# Fitting a minibinder to a Listeria immunity protein

The surface our binder covers is a stretch of beta strands and their connecting loops. Tyrosines and valines offer places to pack, acidic side chains lie among them, and glycines leave some of the backbone open. It belongs to the Immunity protein 40 domain-containing protein from Listeria, and an 82-residue minibinder meets it with its second and third helices.

Target sequence: MNSNHLEAIQKIIPKSTWSKKINLEDSVGVNEVAWHYSDVVQVINILTRNGYIILGGDVYQLLNNSIKVTYDNWYINAEENAEGIRLSEEKAKDYIESYFERFGENFIYSIVYKKI

Starting binder: MTVDEVYDQAIEYTEQFRNGEITAEELHDLGRDLPKEHIEKLTPEDKKTFLQAGIIIREQPADKIPDIVLDLLKEAKEKRNQ

Modelled complex:
């Protein structure tokens, strides 16, 4: 499973942004974290600057006391090189921005990534 | 479609991917759409299983996806009957 992947990115994400993460393990059962729109865009920028490709992501609905799996998500099959990183960043930001514009603030986003 | 049949269909899609009958992109799309279409029938544990499968499909090398996903799905299906 993916517990080590969170430790790796925690080291490069500013503490203020990391503190805004929403842990999905208790509510959803996956060892992943999510952020609100503006925070996740910052995380994506940091990861791609540090050689990560953004392979995709998942959208969750934030409710009063729960988090609902939407199964809205995206995926990219891009080459593992600098151009693939740029394309993966663009697709992730475009998807999340469009989702936020259409559905608003009550959704949070997790990302699937890999250091290349 | 019953929940057991949803699991069987997900297993079949994963076997089709292993056999080269569908692409990784097709497996991802089918693996997203299948649980979404039946979400009202799924327990929280079922939802977690299908979500984990989708993450594995995006995250893992293509040659490792079938064994990991099939083990995950088959184990979860068996546990539903305990």
């Amino acid at each position: 499973m993916n517990s080590n992947h969170l430790e790796a990115i925690q080291k490069i994400i500013p503490k203020s942004t990391w503190s805004k993460k929403i842990n999905l393990e208790d509510s959803v059962g996956v060892n992943e974290v999510a952020w609100h729109y503006s925070d996740v865009v910052q995380v994506i920028n940091i990861l791609t600057r540090n050689g990560y490709i953004i392979l995709g992501g998942d959208v969750y609905q934030l409710l009063n006391n729960s988090i609902k799996v939407t199964y809205d998500n995206w995926y990219i099959n891009a080459e593992e090189n600098a151009e693939g990183i740029r394309l993966s960043e663009e697709k992730a930001k475009d998807y999340i921005e469009s989702y936020f514009e259409r559905f608003g603030e009550n959704f949070i986003y997790s990302i699937v990534y890999k250091k290349i | 479609m019953t929940v057991d049949e949803v699991y069987d269909q997900a297993i079949e899609y994963t076997e089709q991917f292993r056999n080269g009958e569908i692409t990784a992109e097709e497996l991802h799309d089918l693996g997203r759409d299948l649980p979404k279409e039946h979400i009202e029938k799924l327990t929280p544990e079922d939802k977690k299983t299908f979500l984990q499968a989708g993450i594995i499909i995006r995250e893992q090398p293509a040659d490792k996806i079938p064994d990991i996903v099939l083990d995950l799905l088959k184990e979860a299906k068996e546990k539903r009957n305990q």

All structures and binding effects here are computed predictions, not laboratory measurements. Each design makes one or two replacements in the working design, the best binder so far, and is compared with it.

## 1. L51M

Problem: In which direction, if any, does L51M move predicted binding?

Solution: Downward, so the starting binder remains the working design. Leu51, on the binder's third helix, packs against the target's Val30, Tyr60 and Val69. Methionine keeps Tyr60 and Val69 but trades Val30 for Asp58 and Tyr71, while the binder's Arg58 loses touch with the target's Val112. A branched leucine may fit this hydrophobic patch better than a longer, more flexible chain.

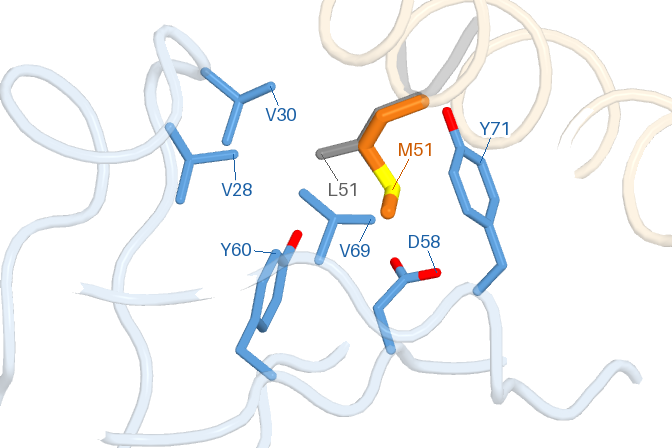
L51M near the target's Val30, Asp58, Tyr60, Val69 and Tyr71, with the old side chain gray, the new one orange and target residues blue. Dashes in these pictures mark polar contacts in a single prediction; a bond that most other predictions lack is treated as absent in the text.

## 2. L42Y

Problem: Does L42Y do anything to predicted binding?

Solution: Yes, it weakens it, and leucine stays. The binder's Leu42 sits in a loop and has no steady contact with the target. Tyrosine only grazes the target's Tyr71, and the binder's Arg58 again slips off the target's Val112. The ring seems too far out to add useful packing.

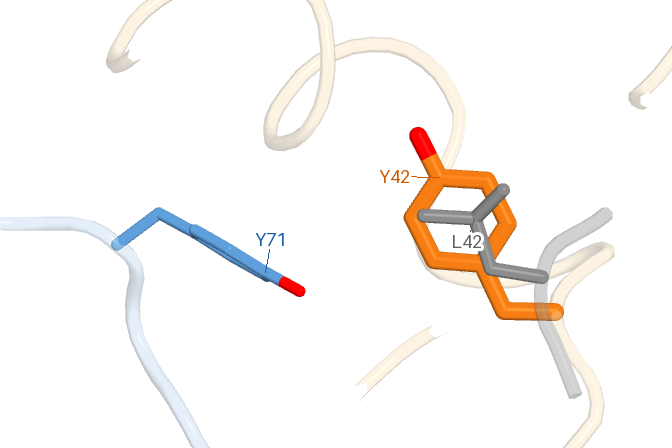
L42Y with the target's Tyr71.

## 3. E59L

Problem: Is the E59L variant predicted to bind more tightly or more loosely than the working design?

Solution: Much more tightly in the model, and it becomes the working design. Glu59, on the binder's third helix, holds a negative charge close to the target's Glu32. Leucine removes that pairing and packs against the target's Met1 and Val112, and the binder's Ile55 now reaches Val112 too. The gain probably combines relief from repulsion with new hydrophobic contact.

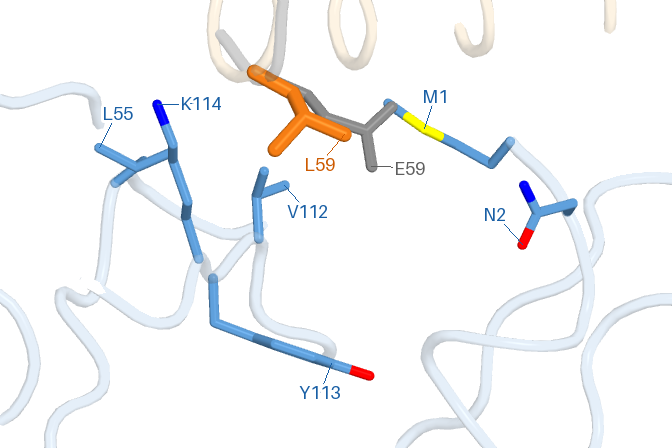
E59L with target residues including Met1, Leu55 and Val112.

## 4. E25Q and F50L

Problem: Is the variant with E25Q and F50L a poorer binder than the working design in the model?

Solution: No, it is predicted to be a better one, and both replacements carry forward. On the binder's second helix, Gln25 packs against the target's Tyr75 as glutamate does, but without the charge. On the third, Leu50 only brushes the target's Tyr71, where phenylalanine packs against it. The binder's His28 gains a hydrogen bond to the target's Asn73, while its Ile55 loses the target's Val112. Shedding negative charge may suit this acidic face, but neither replacement can be credited alone.

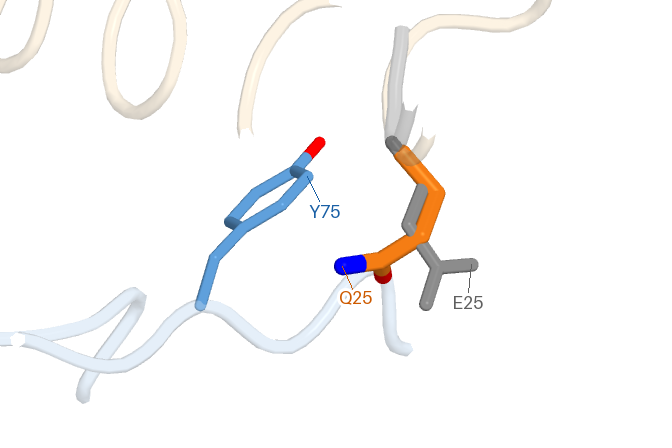
E25Q with the target's Tyr75.

## 5. H28Y and L59V

Problem: Which way, if any, do H28Y and L59V together shift predicted binding?

Solution: Downward, and neither is kept. His28, on the binder's second helix, hydrogen-bonds to the target's Asn73 and packs against Tyr75. Tyrosine keeps these contacts, adds packing on the target's Asn73 and Trp74, and bonds to their backbone. The binder's shorter Val59 holds the target's Val112 but exchanges Met1 for Leu55. Extra contacts do not guarantee a better prediction, and either replacement could be responsible.

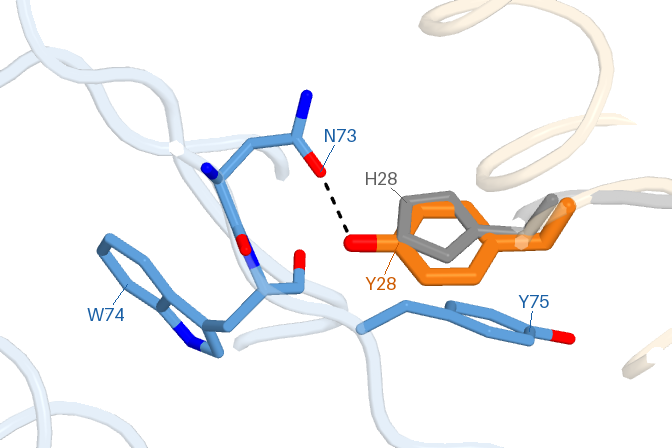
H28Y with the target's Asn73, Trp74 and Tyr75.

## 6. L51E

Problem: Does L51E change predicted binding at all?

Solution: Yes, it weakens it sharply and is set aside. In the working design, the binder's Leu51 rests on the target's Val30 and Tyr60. With glutamate, the model cannot place the binder reliably, so there are no new contacts to read. Pressing a carboxylate into a hydrophobic patch near the target's Asp58 is likely to be costly.

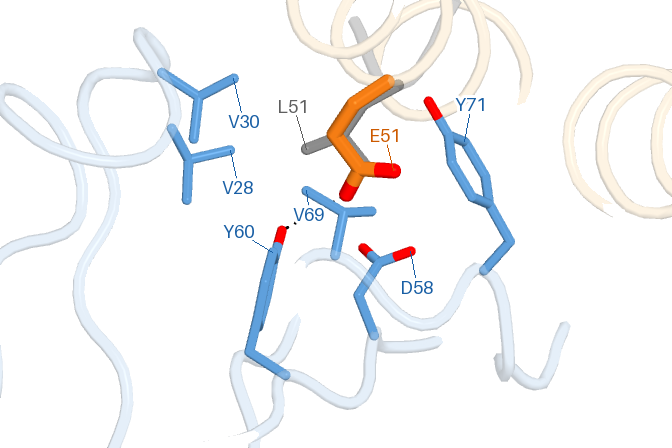
L51E with target residues including Val30, Asp58, Tyr60 and Val69.

## 7. L59K

Problem: Should we expect the L59K variant to bind more tightly or more loosely than the working design?

Solution: Far more loosely, by prediction, so leucine stays. The binder's Lys59 still touches the target's Val112 but loses Met1. A positive charge might seem a natural partner for the target's Glu32, yet no salt bridge appears. This suggests the position needs hydrophobic packing as well as freedom from repulsion.

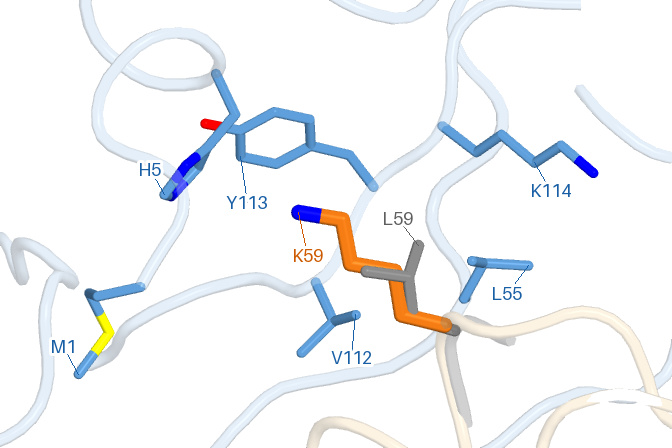
L59K with target residues including Met1, Leu55, Val112 and Lys114.

## 8. K47E and L59I

Problem: Is the variant with K47E and L59I predicted to be a poorer binder than the working design?

Solution: Yes, far poorer in the model, and both are dropped. Position 47, on the binder's third helix, keeps its backbone hydrogen bond to the target's Tyr71 despite the reversed charge. Like valine, the binder's Ile59 packs against the target's Leu55 and Val112 and misses Met1. The binder's His28 also gains contact with the target's Trp74. Added negative charge, the different branching of isoleucine, or both could explain the loss.

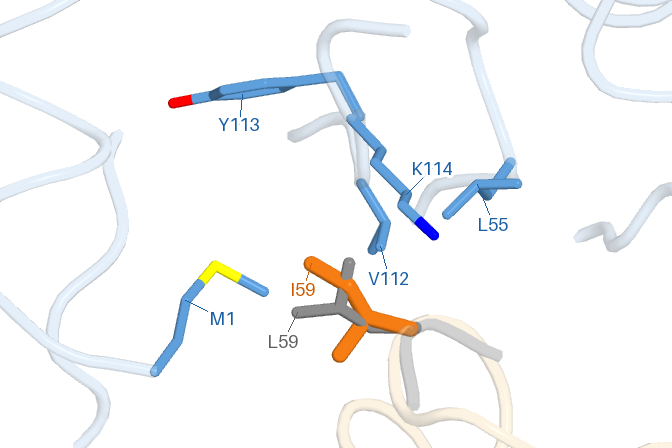
L59I with target residues including Met1, Leu55 and Val112.

## 9. L59N

Problem: What direction, if any, does predicted binding take with L59N?

Solution: Steeply downward, so the working design stands. Asparagine is close to leucine in size but polar, and it keeps the target's Val112 while losing Met1. Next door, the binder's Arg58 loses its hydrogen bonds to the backbone of the target's Gly57 and Trp74. The binder's Leu51 gains the target's Val69, evidently too little to compensate. Position 59 may help to seat its neighbor.

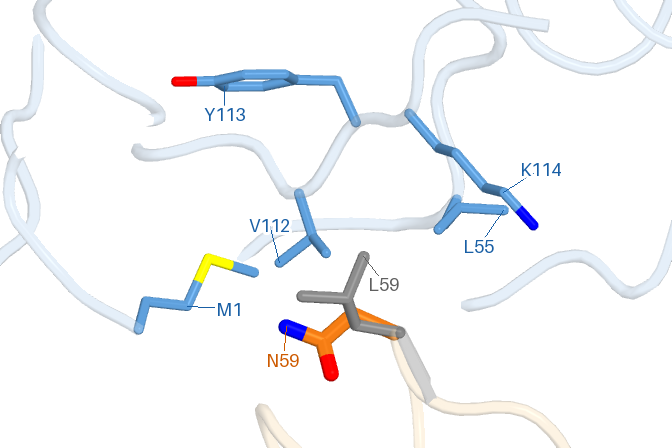
L59N with target residues including Met1, Leu55 and Val112.

## 10. R58F

Problem: Does R58F have any effect on predicted binding?

Solution: Yes, it weakens it greatly, and arginine stays. Arg58, on the binder's third helix, forms a salt bridge with the target's Asp58, hydrogen-bonds to the backbone of Gly57 and Trp74, and packs against Asn73, Tyr75 and Val112. Phenylalanine has neither a charge nor side-chain hydrogen-bond donors, which probably explains why the model finds no convincing way to dock this variant.

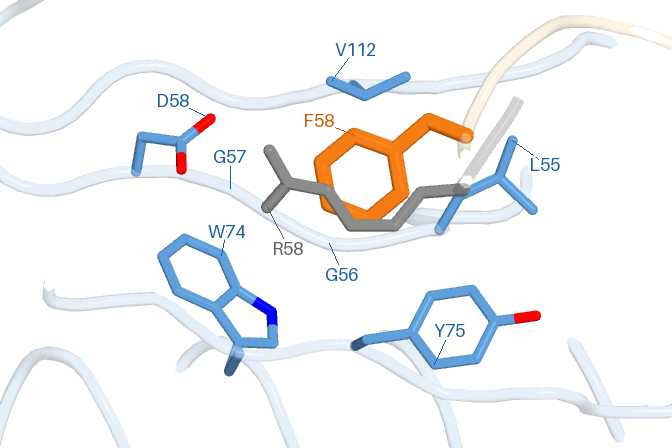
R58F with target residues including Gly57, Asp58, Trp74, Tyr75 and Val112.

## 11. P35L and R58F

Problem: With P35L and R58F together, is modelled binding tighter or looser than in the working design?

Solution: The prediction is much looser, and neither is kept. Pro35, on the binder's second helix, packs against the target's Tyr71, but the variant's placement is too uncertain to show what leucine does there. R58F alone already causes a large loss, so we learn only that P35L does not rescue it.

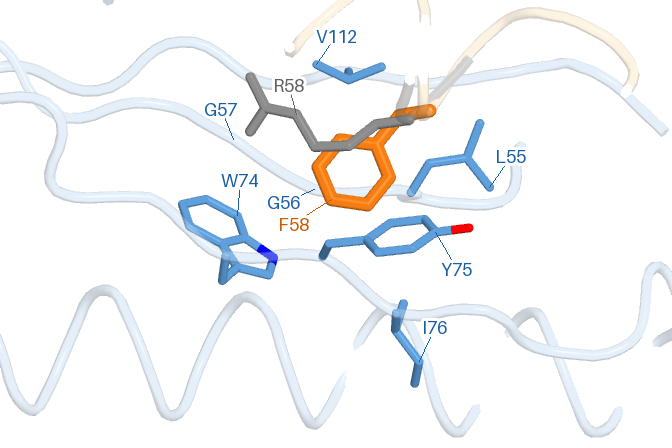
R58F, with the variant laid onto the working design's pose, near target residues including Gly57, Trp74, Tyr75 and Val112.

## 12. R58L

Problem: Does the model make the R58L variant a poorer binder than the working design?

Solution: Yes, it predicts a much poorer one, so arginine remains. Leucine packs against the target's Leu55, Gly56, Tyr75 and Val112, but gives up the salt bridge and backbone hydrogen bonds. The binder's Arg32 takes over the pairing with the target's Asp58, and its Leu51 gains the target's Val69 and Tyr71. Apparently none of this replaces the polar network at position 58.

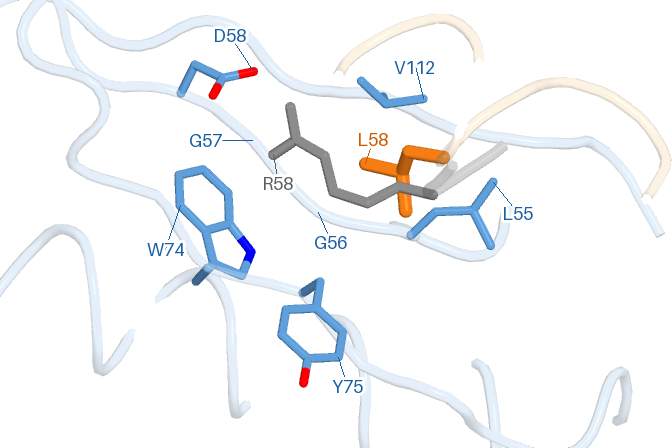
R58L with target residues including Leu55, Gly56, Asp58, Tyr75 and Val112.

## 13. H28W

Problem: Does H28W send predicted binding up, down or nowhere?

Solution: Down, by a wide margin, and histidine stays. Tryptophan spreads over the target's Asn73, Trp74 and Tyr75 but loses the hydrogen bond to Asn73. That bond may matter more than extra aromatic surface, or the larger ring may fit awkwardly. Either reading fits the milder loss in design 5, where tyrosine keeps the bond, though that variant also carries L59V.

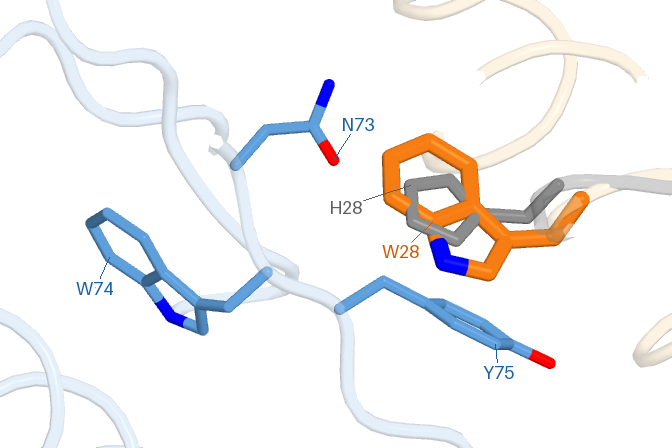
H28W with the target's Asn73, Trp74 and Tyr75.

## 14. K47H

Problem: Does K47H make any difference to predicted binding?

Solution: Yes, it strengthens it, and His47 joins the working design. The binder's Lys47 makes only a backbone hydrogen bond to the target's Tyr71. Histidine hydrogen-bonds to Tyr71 and packs against both it and Val69. The binder's Arg32 also settles against the target's Tyr71, and its Leu51 shifts from the target's Tyr60 to Val69 and Tyr71. A compact polar ring seems to help the binder close around this tyrosine.

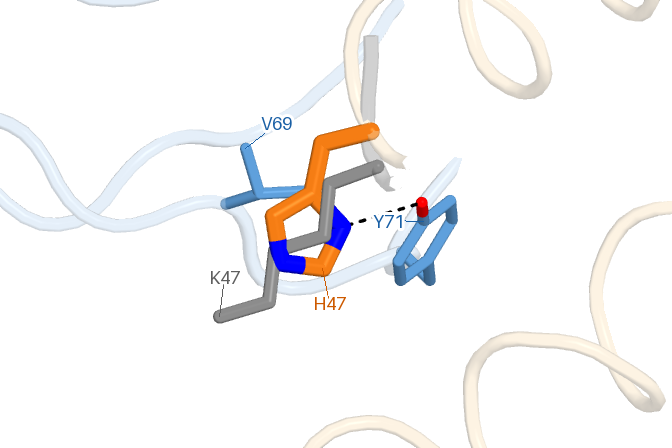
K47H with the target's Val69 and Tyr71.

## 15. R58Y

Problem: Is the R58Y variant expected to hold the target more tightly or more loosely than the working design?

Solution: Much more loosely in the model, so it is discarded. Tyrosine preserves the hydrogen bonds to the backbone of the target's Gly57 and Trp74, and packs against Leu55, Gly56, Gly57, Tyr75 and Val112. The salt bridge to the target's Asp58 passes to the binder's Arg32, and the binder's Ile55 gains the target's Val30. Phenylalanine, leucine and tyrosine all lack arginine's charge, which points to a salt bridge from this particular position as important.

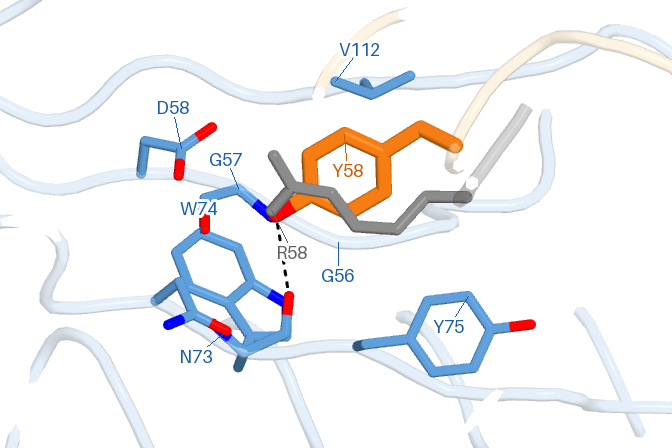
R58Y with target residues including Gly57, Asp58, Trp74, Tyr75 and Val112.

## 16. I57T

Problem: Is the I57T variant a poorer binder than the working design, as modelled?

Solution: No, it is predicted to be equivalent, and isoleucine stays. Position 57, on the binder's third helix, only skims the target's Tyr75 with either side chain. With so little contact, a smaller, more polar residue appears to make little difference.

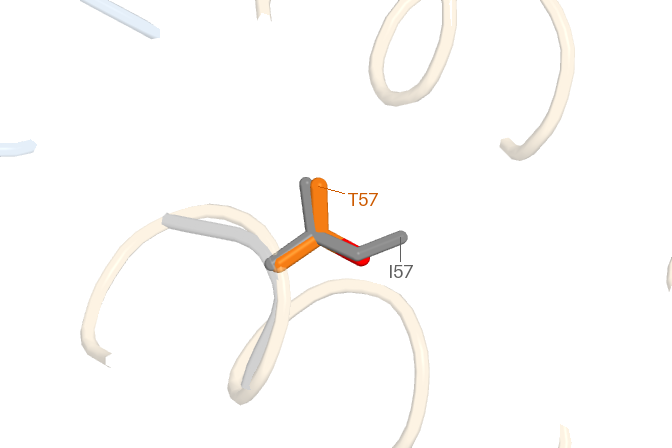
I57T, with no target residue close enough to be drawn.

## 17. A24L

Problem: In which direction, if any, does A24L shift predicted binding?

Solution: There is no clear shift, so alanine stays. Ala24, on the binder's second helix, hardly reaches the target's Tyr75. Leucine packs against it, and the binder's Ile39 gains the target's Thr70. These contacts may be too peripheral to count for much.

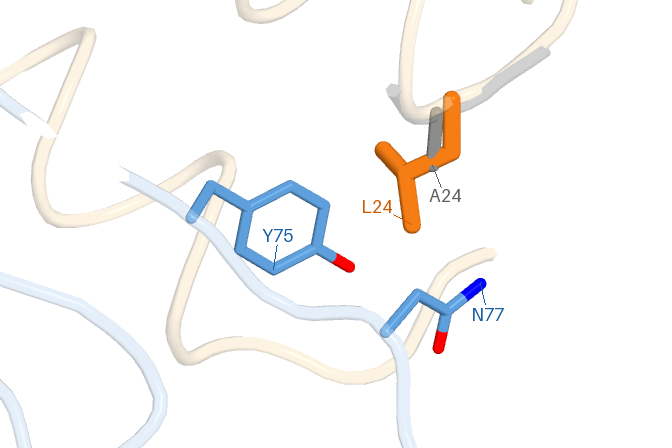
A24L with the target's Tyr75 and Asn77.

## 18. K48Y

Problem: Does K48Y do anything to modelled binding?

Solution: Not really, and lysine stays. Lys48, on the binder's third helix, lies against the target's Gly29, and tyrosine extends that contact to Val30. The binder's Leu50 gains the target's Tyr71, while its Ile55 moves from the target's Glu32 to Val30. The contacts do not explain why this added packing brings no predicted benefit.

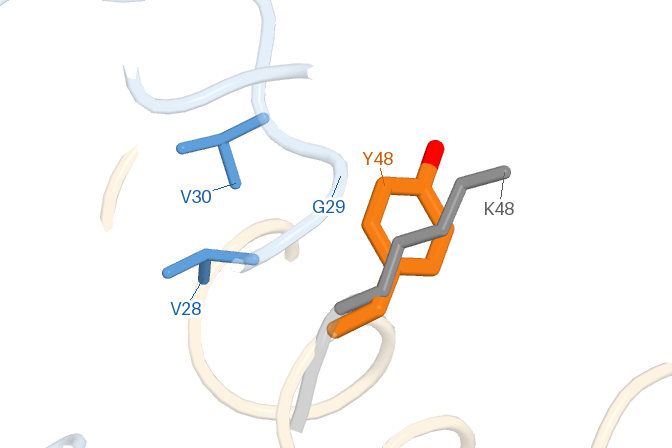
K48Y with the target's Val28, Gly29 and Val30.

## 19. A24D

Problem: Is the A24D variant predicted to bind more tightly or more loosely than the working design?

Solution: Neither; it is expected to bind about as well, and alanine is retained. Aspartate packs against the target's Tyr75 and hydrogen-bonds to Tyr75 and Asn77. The binder's Ile39 gains the target's Thr70, while its Arg32 loses the target's Tyr71. Since leucine is also neutral here, this is probably a tolerant edge position, where new bonds merely replace bonds to water.

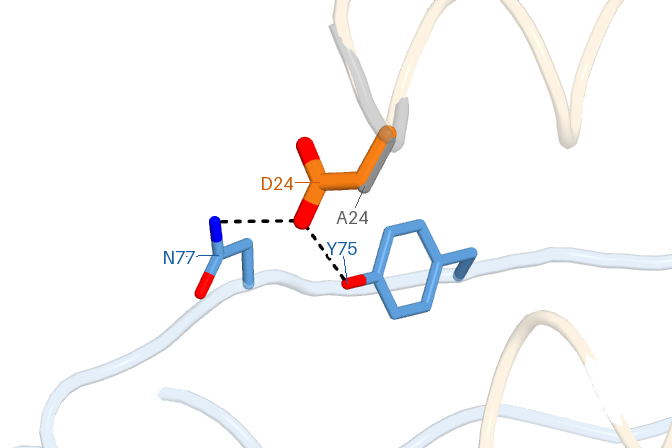
A24D with the target's Tyr75 and Asn77.

## What this target wants from a binder

The best binder is design 14, which carries E25Q, K47H, F50L and E59L. It is predicted to bind far better than the starting binder, with a confidently modelled interface.

Final binder: MTVDEVYDQAIEYTEQFRNGEITAQELHDLGRDLPKEHIEKLTPEDHKTLLQAGIIIRLQPADKIPDIVLDLLKEAKEKRNQ

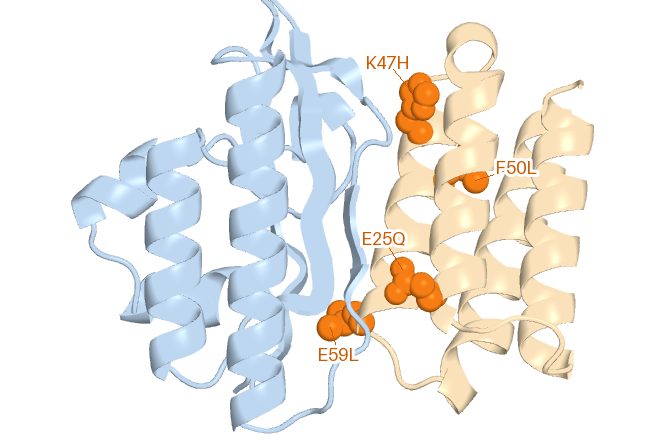
The final complex, with the target pale blue, the binder pale orange and side chains that differ from the start shown as orange spheres.

The predictions favor arginine at binder position 58, where it pairs with the target's Asp58 and bonds to the backbone of Gly57 and Trp74. Beside it, they favor leucine at 59 over charged or polar residues; valine and isoleucine appear only in paired replacements that lose ground. Leu59 is not among the final model's steady contacts, so the reason for its advantage remains uncertain.

The target's Tyr71 is the other hub, surrounded by the binder's Arg32, Pro35, Lys36, Ile39, His47 and Leu51, with Lys36 also pairing with the target's Asp72. Here the predictions favor a hydrogen-bonding histidine at 47 and a hydrophobic leucine at 51. Near the target's Asn73 and Tyr75, they favor keeping the binder's His28, along with Gln25, whose benefit is seen only together with Leu50.

Binder positions 24, 48 and 57 tolerate the replacements tried without gaining from them. The predictions argue against acidic side chains at 51 or 59, bulky rings such as tryptophan at 28 or tyrosine at 42, and trading the charge of Arg58 for more packing.